# Mutating a minibinder against a nucleotidyltransferase domain protein

The target is a polymerase beta nucleotidyltransferase domain-containing protein from Nitrospirota.

Target sequence: MITIKDDVIAKLKSFLLGYDNAIFAFLFGSYAEGSVTRDSDLDIAIFFNSRPDIYMRNELRGELEKMLGKTADLVALNDASPVIRMQVLRKGILLVNKYPMVYNEFFVNTIKEYYDLKQNRKQIEENIFKGRIYA

Starting binder: MSPLRELIFDLVDRLADGEPFSEDEIERYIRMLEEEAPENPKLPDGLRASARFLARILEEELE

Co-folded model of the target and the binder:
Amino acid sequence: MITIKDDVIAKLKSFLLGYDNAIFAFLFGSYAEGSVTRDSDLDIAIFFNSRPDIYMRNELRGELEKMLGKTADLVALNDASPVIRMQVLRKGILLVNKYPMVYNEFFVNTIKEYYDLKQNRKQIEENIFKGRIYA
Amino acid sequence: MSPLRELIFDLVDRLADGEPFSEDEIERYIRMLEEEAPENPKLPDGLRASARFLARILEEELE
């Protein structure tokens, strides 16, 4: 017996395999983590070969929603913050990985950028707490 | 889920948050990162590169 989650994952994999502009992609958020939700949005993260503008992203989201019968949120990993990228890597379900070298670079760069971001935020918070003046 | 992947995620958070580490803990983590990052071609390059990045940070803490 195929669960609802398995059916969604299968449909997403099939669609994204045929979508040339997707390099790799994840299902993430509460649906991927197995949280019980009714009518929750599906969170789909895609690393694109060519970054879509807002109209292209809205068109893709509409196609996904039509195919899945569910509301979907679409995240472009090309532009996502290191915090969101870490969330996706940590808890997401990898749907497609068409170019492993690109994915590998994304992974290590995410680790480095996440570390640097938190170090920079920590330094700023310490300077504010100590009453230091920023230029 | 790979043990190295789990270790990388746990360690990056602790290092980034500035948690204090004893010298014994640092040496233990470095050993774990090096032992869990085999030269096996099946291990994704991203995991190996990430492990080396974190090991370098830990080694700097010993100095």

Every structure and outcome here is computed, and none rests on a binding measurement.

## F to I at position 53

F53, in the binder's third helix, packs against the target's I111, K112 and Y115. Can isoleucine do the same job?

Result: The mutation is expected to reduce affinity sharply, and no reliable complex emerges. A short, branched side chain probably cannot cover the same surface as the flat ring.

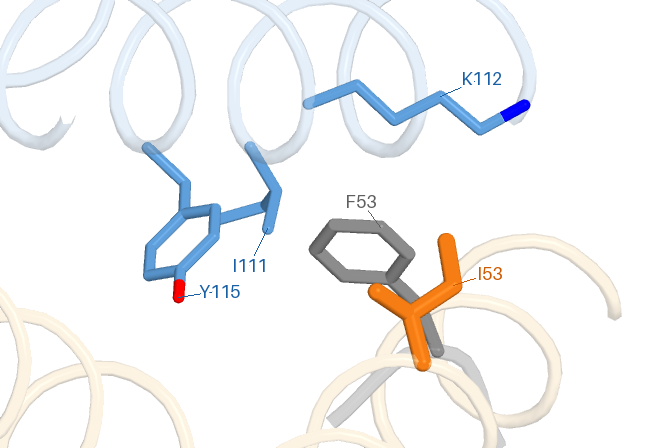
F to I at position 53 beside target I111, K112 and Y115, with the old side chain gray, the new one orange and target residues blue. Only one of the repeated predictions is pictured each time, with dashes for its possible hydrogen bonds; the discussion ignores those that don't recur across predictions.

## F to L at position 9

In the binder's first helix, F9 touches target M86, L89, R90, F107 and I111. What happens with leucine here?

Result: Affinity is expected to stay about level, so F9 remains. L9 loses I111 but forms a backbone hydrogen bond to R90. Binder R5 and I8 pick up F107, while D45 leaves N104. These gains and losses may cancel.

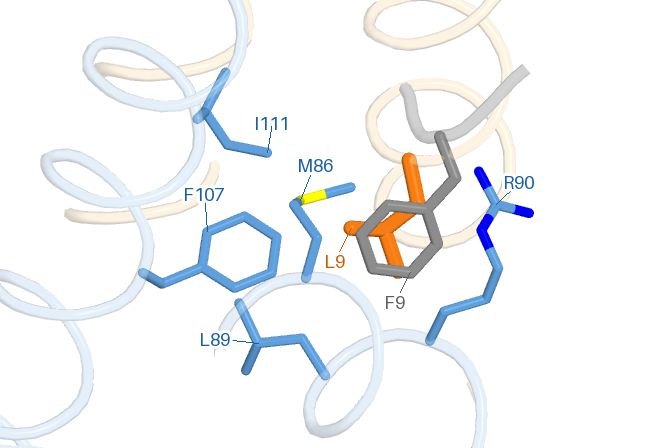
F to L at position 9, with target M86, L89, R90, F107 and I111.

## A to G at position 16

Binder A16, late in the first helix, rests on target Y115 and K118. What does removing its methyl group do?

Result: This mutant is expected to enhance affinity greatly and becomes the best design so far. G16 only grazes Y115, K118 and Q119, but binder V12 now packs against Y115 and D13 gains a salt bridge to K118. Losing the methyl may let the helix settle closer.

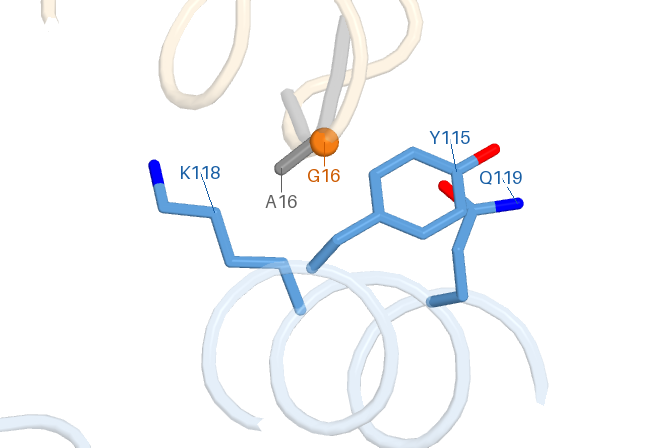
A to G at position 16, with target Y115, K118 and Q119.

## S to A at position 50

Binder S50, in the third helix, lies against target I111. Does its hydroxyl matter?

Result: Little change in affinity is expected, and serine stays. A50 touches F107 as well as I111. Either small side chain seems to fit.

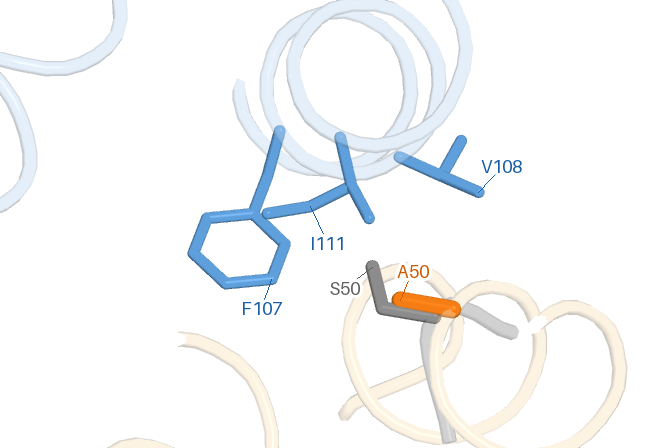
S to A at position 50, with target F107, V108 and I111.

## F to Y at position 53

What if binder F53 keeps the ring that meets target I111, K112 and Y115, and gains a hydroxyl?

Result: The mutation is expected to reduce affinity. Y53 retains K112 and Y115 but loses I111, perhaps because accommodating the polar group shifts the ring.

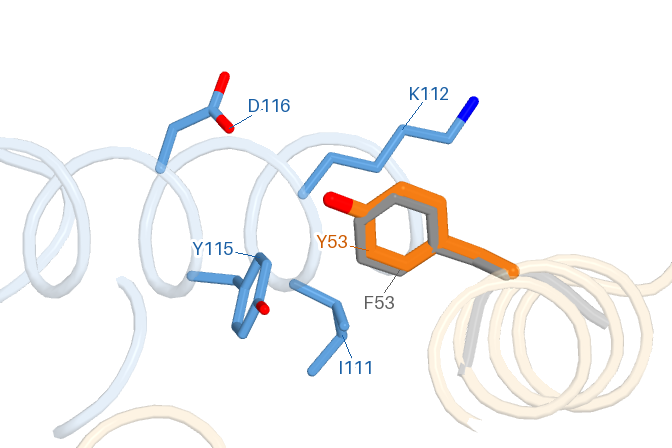
F to Y at position 53, with target I111, K112, Y115 and D116.

## F to V at position 53

How does valine compare with binder F53 against target I111, K112 and Y115?

Result: A large reduction in affinity is expected, with no dependable binding arrangement. Like isoleucine, valine probably lacks the ring's reach and breadth.

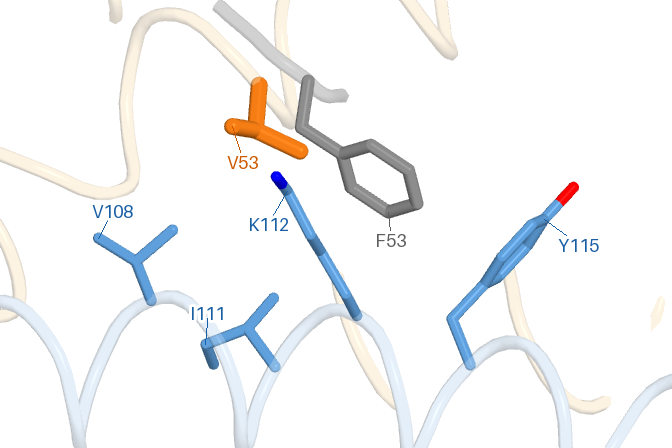
F to V at position 53, with target V108, I111, K112 and Y115.

## D to E at position 17

Binder D17, at the end of the first helix, forms a salt bridge with target K118. What comes of a longer acid?

Result: Glutamate is expected to reduce affinity. E17 keeps the salt bridge and also packs against K118, so the contacts do not explain the loss.

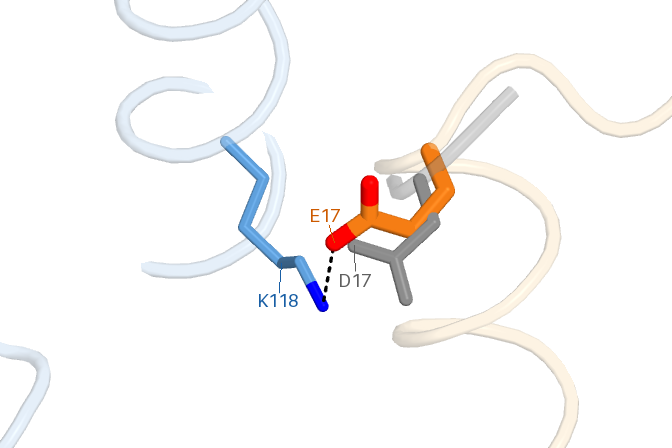
D to E at position 17, with target K118.

## L to W at position 47

Binder L47, early in the third helix, packs against target F107. How does tryptophan fare beside that ring?

Result: Affinity is expected to fall steeply. W47 hardly reaches F107, suggesting that the bulky indole cannot sit where leucine does.

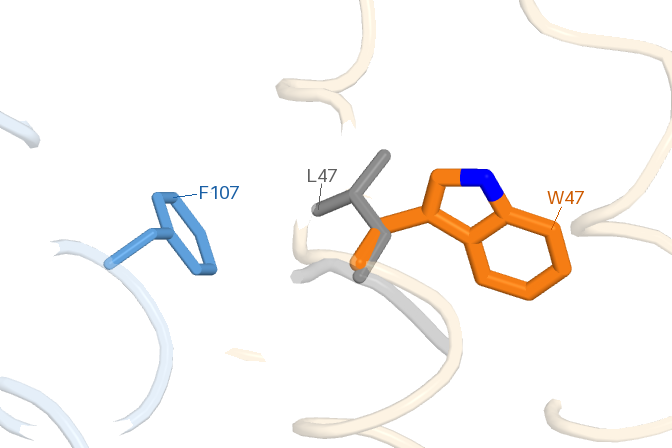
L to W at position 47, with target F107.

## D to T at position 45

In the best design so far, D45 at the start of the third helix only brushes target N104. What changes with a neutral hydroxyl in place of the acid?

Result: Threonine is expected to enhance affinity, and this mutant becomes the best design so far, carrying both G16 and T45. T45 hydrogen-bonds to N104, and its hydroxyl may be better placed to meet that amide.

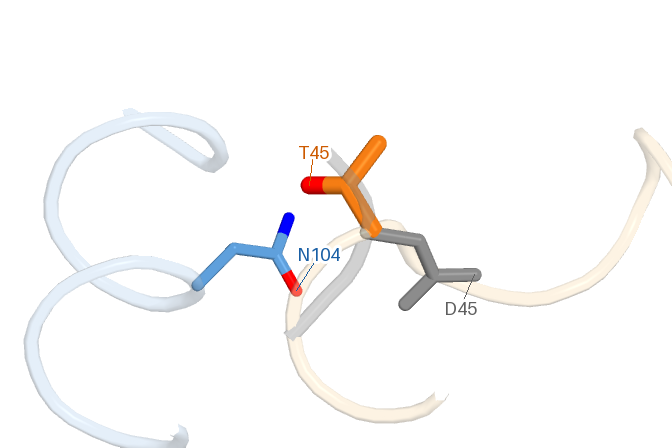
D to T at position 45, with target N104.

## I to V at position 57

Binder I57, further along the third helix, leans on target Y115. Does trimming one carbon matter?

Result: Essentially the same affinity is expected, and I57 is retained. Valine still reaches Y115, so the extra carbon appears dispensable.

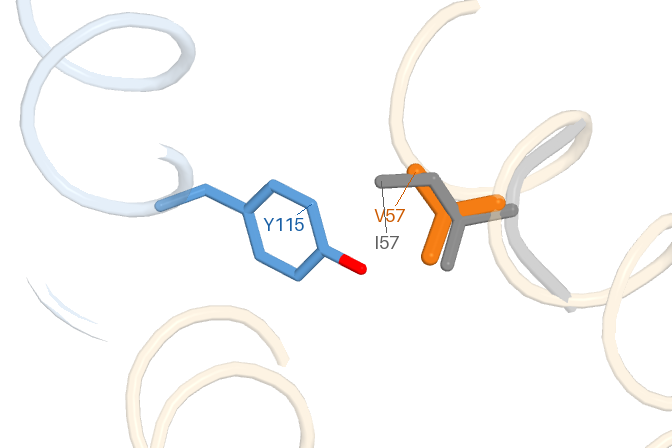
I to V at position 57, with target Y115.

## S to Y at position 50

What happens when binder S50, next to target I111, becomes a large aromatic residue?

Result: This mutant is expected to reduce affinity severely and yields no trustworthy complex. Since serine and alanine both fit, the ring probably needs more room than the site offers.

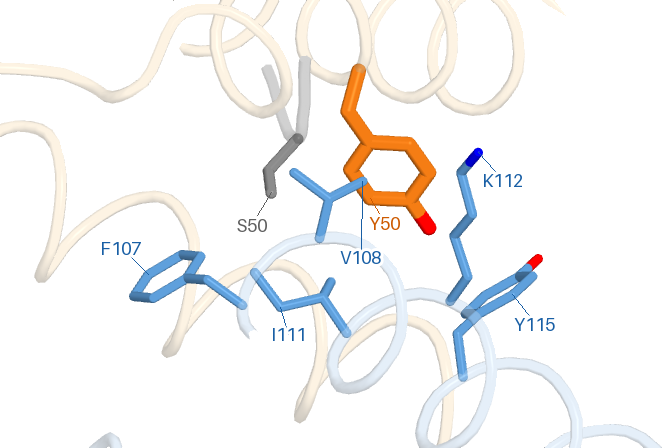
S to Y at position 50, with target F107, V108, I111, K112 and Y115.

## S to M at position 50

Methionine is flexible and nonpolar. How does it compare with binder S50 against target I111?

Result: Again a steep drop in affinity is expected, and the binder's placement is uncertain. Flexibility apparently cannot make up for size here.

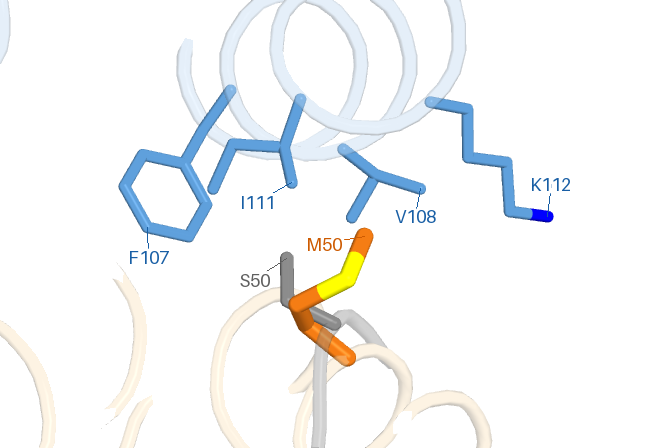
S to M at position 50, with target F107, V108, I111 and K112.

## I to Y at position 8

Binder I8 meets target I111 from the first helix. Does tyrosine suit this spot?

Result: The mutation is expected to reduce affinity greatly. With no convincing complex to inspect, crowding around I111 is only a plausible explanation.

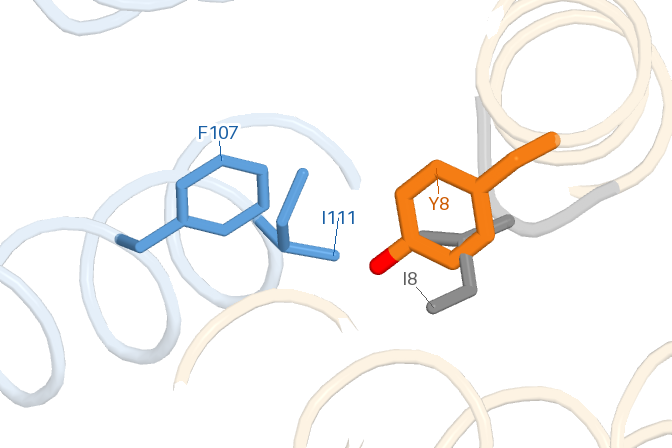
I to Y at position 8, with target F107 and I111.

## P to L at position 44

Binder P44, in the loop before the third helix, skims target N104. What does leucine do there?

Result: The change is expected to reduce affinity. L44 makes no lasting target contact, and neighboring T45 loses its hydrogen bond to N104. Proline's rigidity may hold T45 in position.

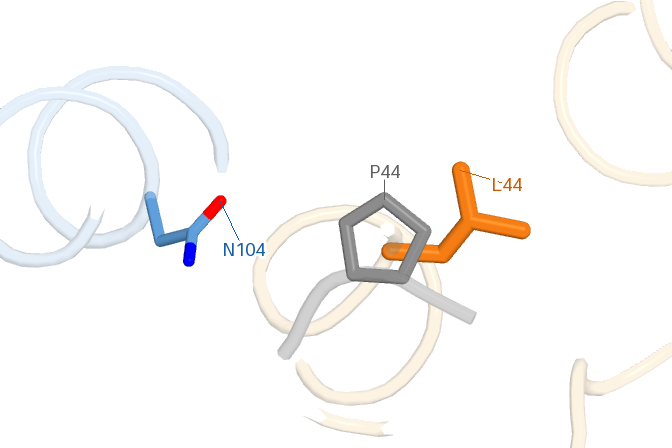
P to L at position 44, with target N104.

## A to F at position 49

In the third helix, binder A49 touches target V108. What is the effect of adding a ring?

Result: No appreciable shift in affinity is expected, so alanine stays. F49 still packs against V108, while binder R5 loses its hydrogen bond to the R90 backbone. There seems to be room for the ring, but no new partner for it.

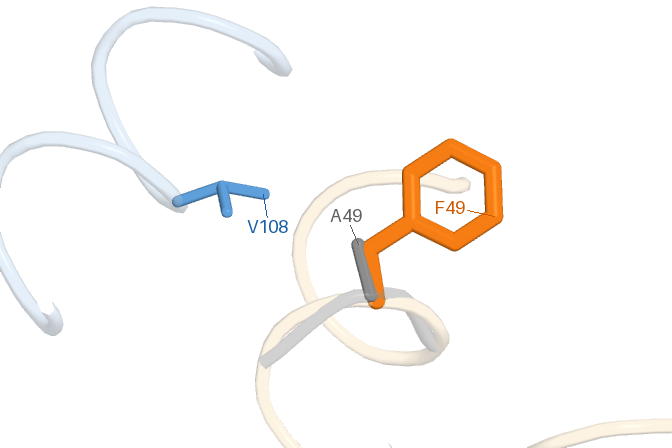
A to F at position 49, with target V108.

## F to L at position 53

Leucine branches further from the backbone than isoleucine or valine. Can it replace binder F53 against target I111, K112 and Y115?

Result: This mutant is expected to reduce affinity drastically. L53 holds only K112. Tyrosine costs less than any of the aliphatic replacements, which suggests that the aromatic ring itself matters.

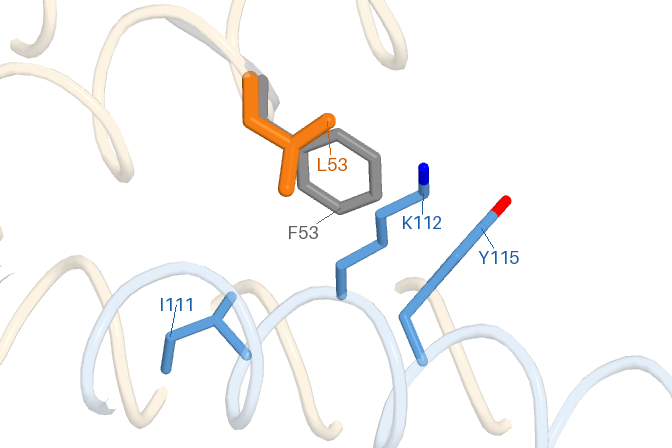
F to L at position 53, with target I111, K112 and Y115.

## G to D at position 18

Binder G18, in the loop after the first helix, lightly touches target K122. What does a negative charge bring?

Result: Aspartate is expected to reduce affinity. D18 lands near the target's negative E125. Binder L15 and D17 gain backbone hydrogen bonds to Q119 and K122, respectively, but V12 loses I111 and D17 loses its K118 salt bridge. Repulsion, or the loss of glycine's flexibility, may shift this end of the helix.

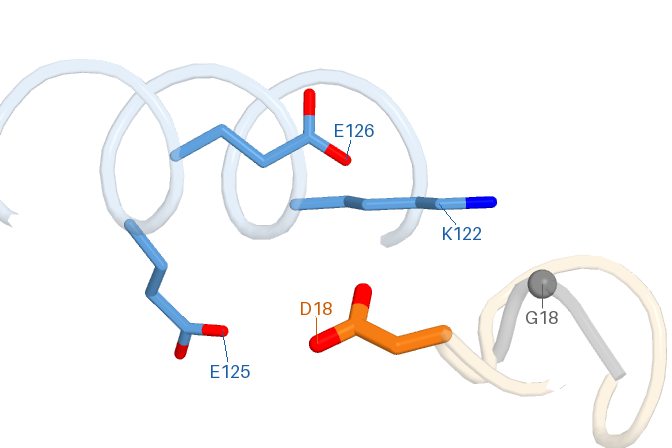
G to D at position 18, with target K122, E125 and E126.

## What the predictions favor

The best design overall combines A to G at position 16 with D to T at position 45, and is expected to enhance affinity greatly over the start.

Final binder: MSPLRELIFDLVDRLGDGEPFSEDEIERYIRMLEEEAPENPKLPTGLRASARFLARILEEELE

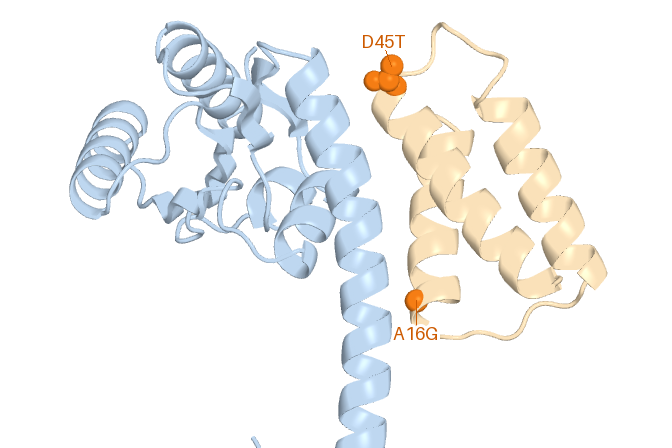
The final complex, with the target pale blue, the binder pale orange and the side chains that differ from the start as orange spheres.

The predictions favor nonpolar packing on the target's helical surface around F107, I111 and Y115. Binder position 53 wants phenylalanine, and position 50 a small residue such as serine or alanine. Isoleucine suits position 8 and leucine position 47, while V12 and L15 add packing on Y115. There is more freedom at position 9 (F or L), 49 (A or F) and 57 (I or V).

Polar contacts surround this core. Binder R5 bonds to the backbone of target L89 and R90, D13 pairs with R90 and K118, and D17 pairs with K118. Glycine is favored at position 16, as is threonine at 45, which bonds to N104 with proline before it.

The predictions argue against large side chains at positions 8, 47 and 50, aliphatic residues or tyrosine at 53, leucine at 44, a longer acid at 17, and aspartate at 18 near the target's E125.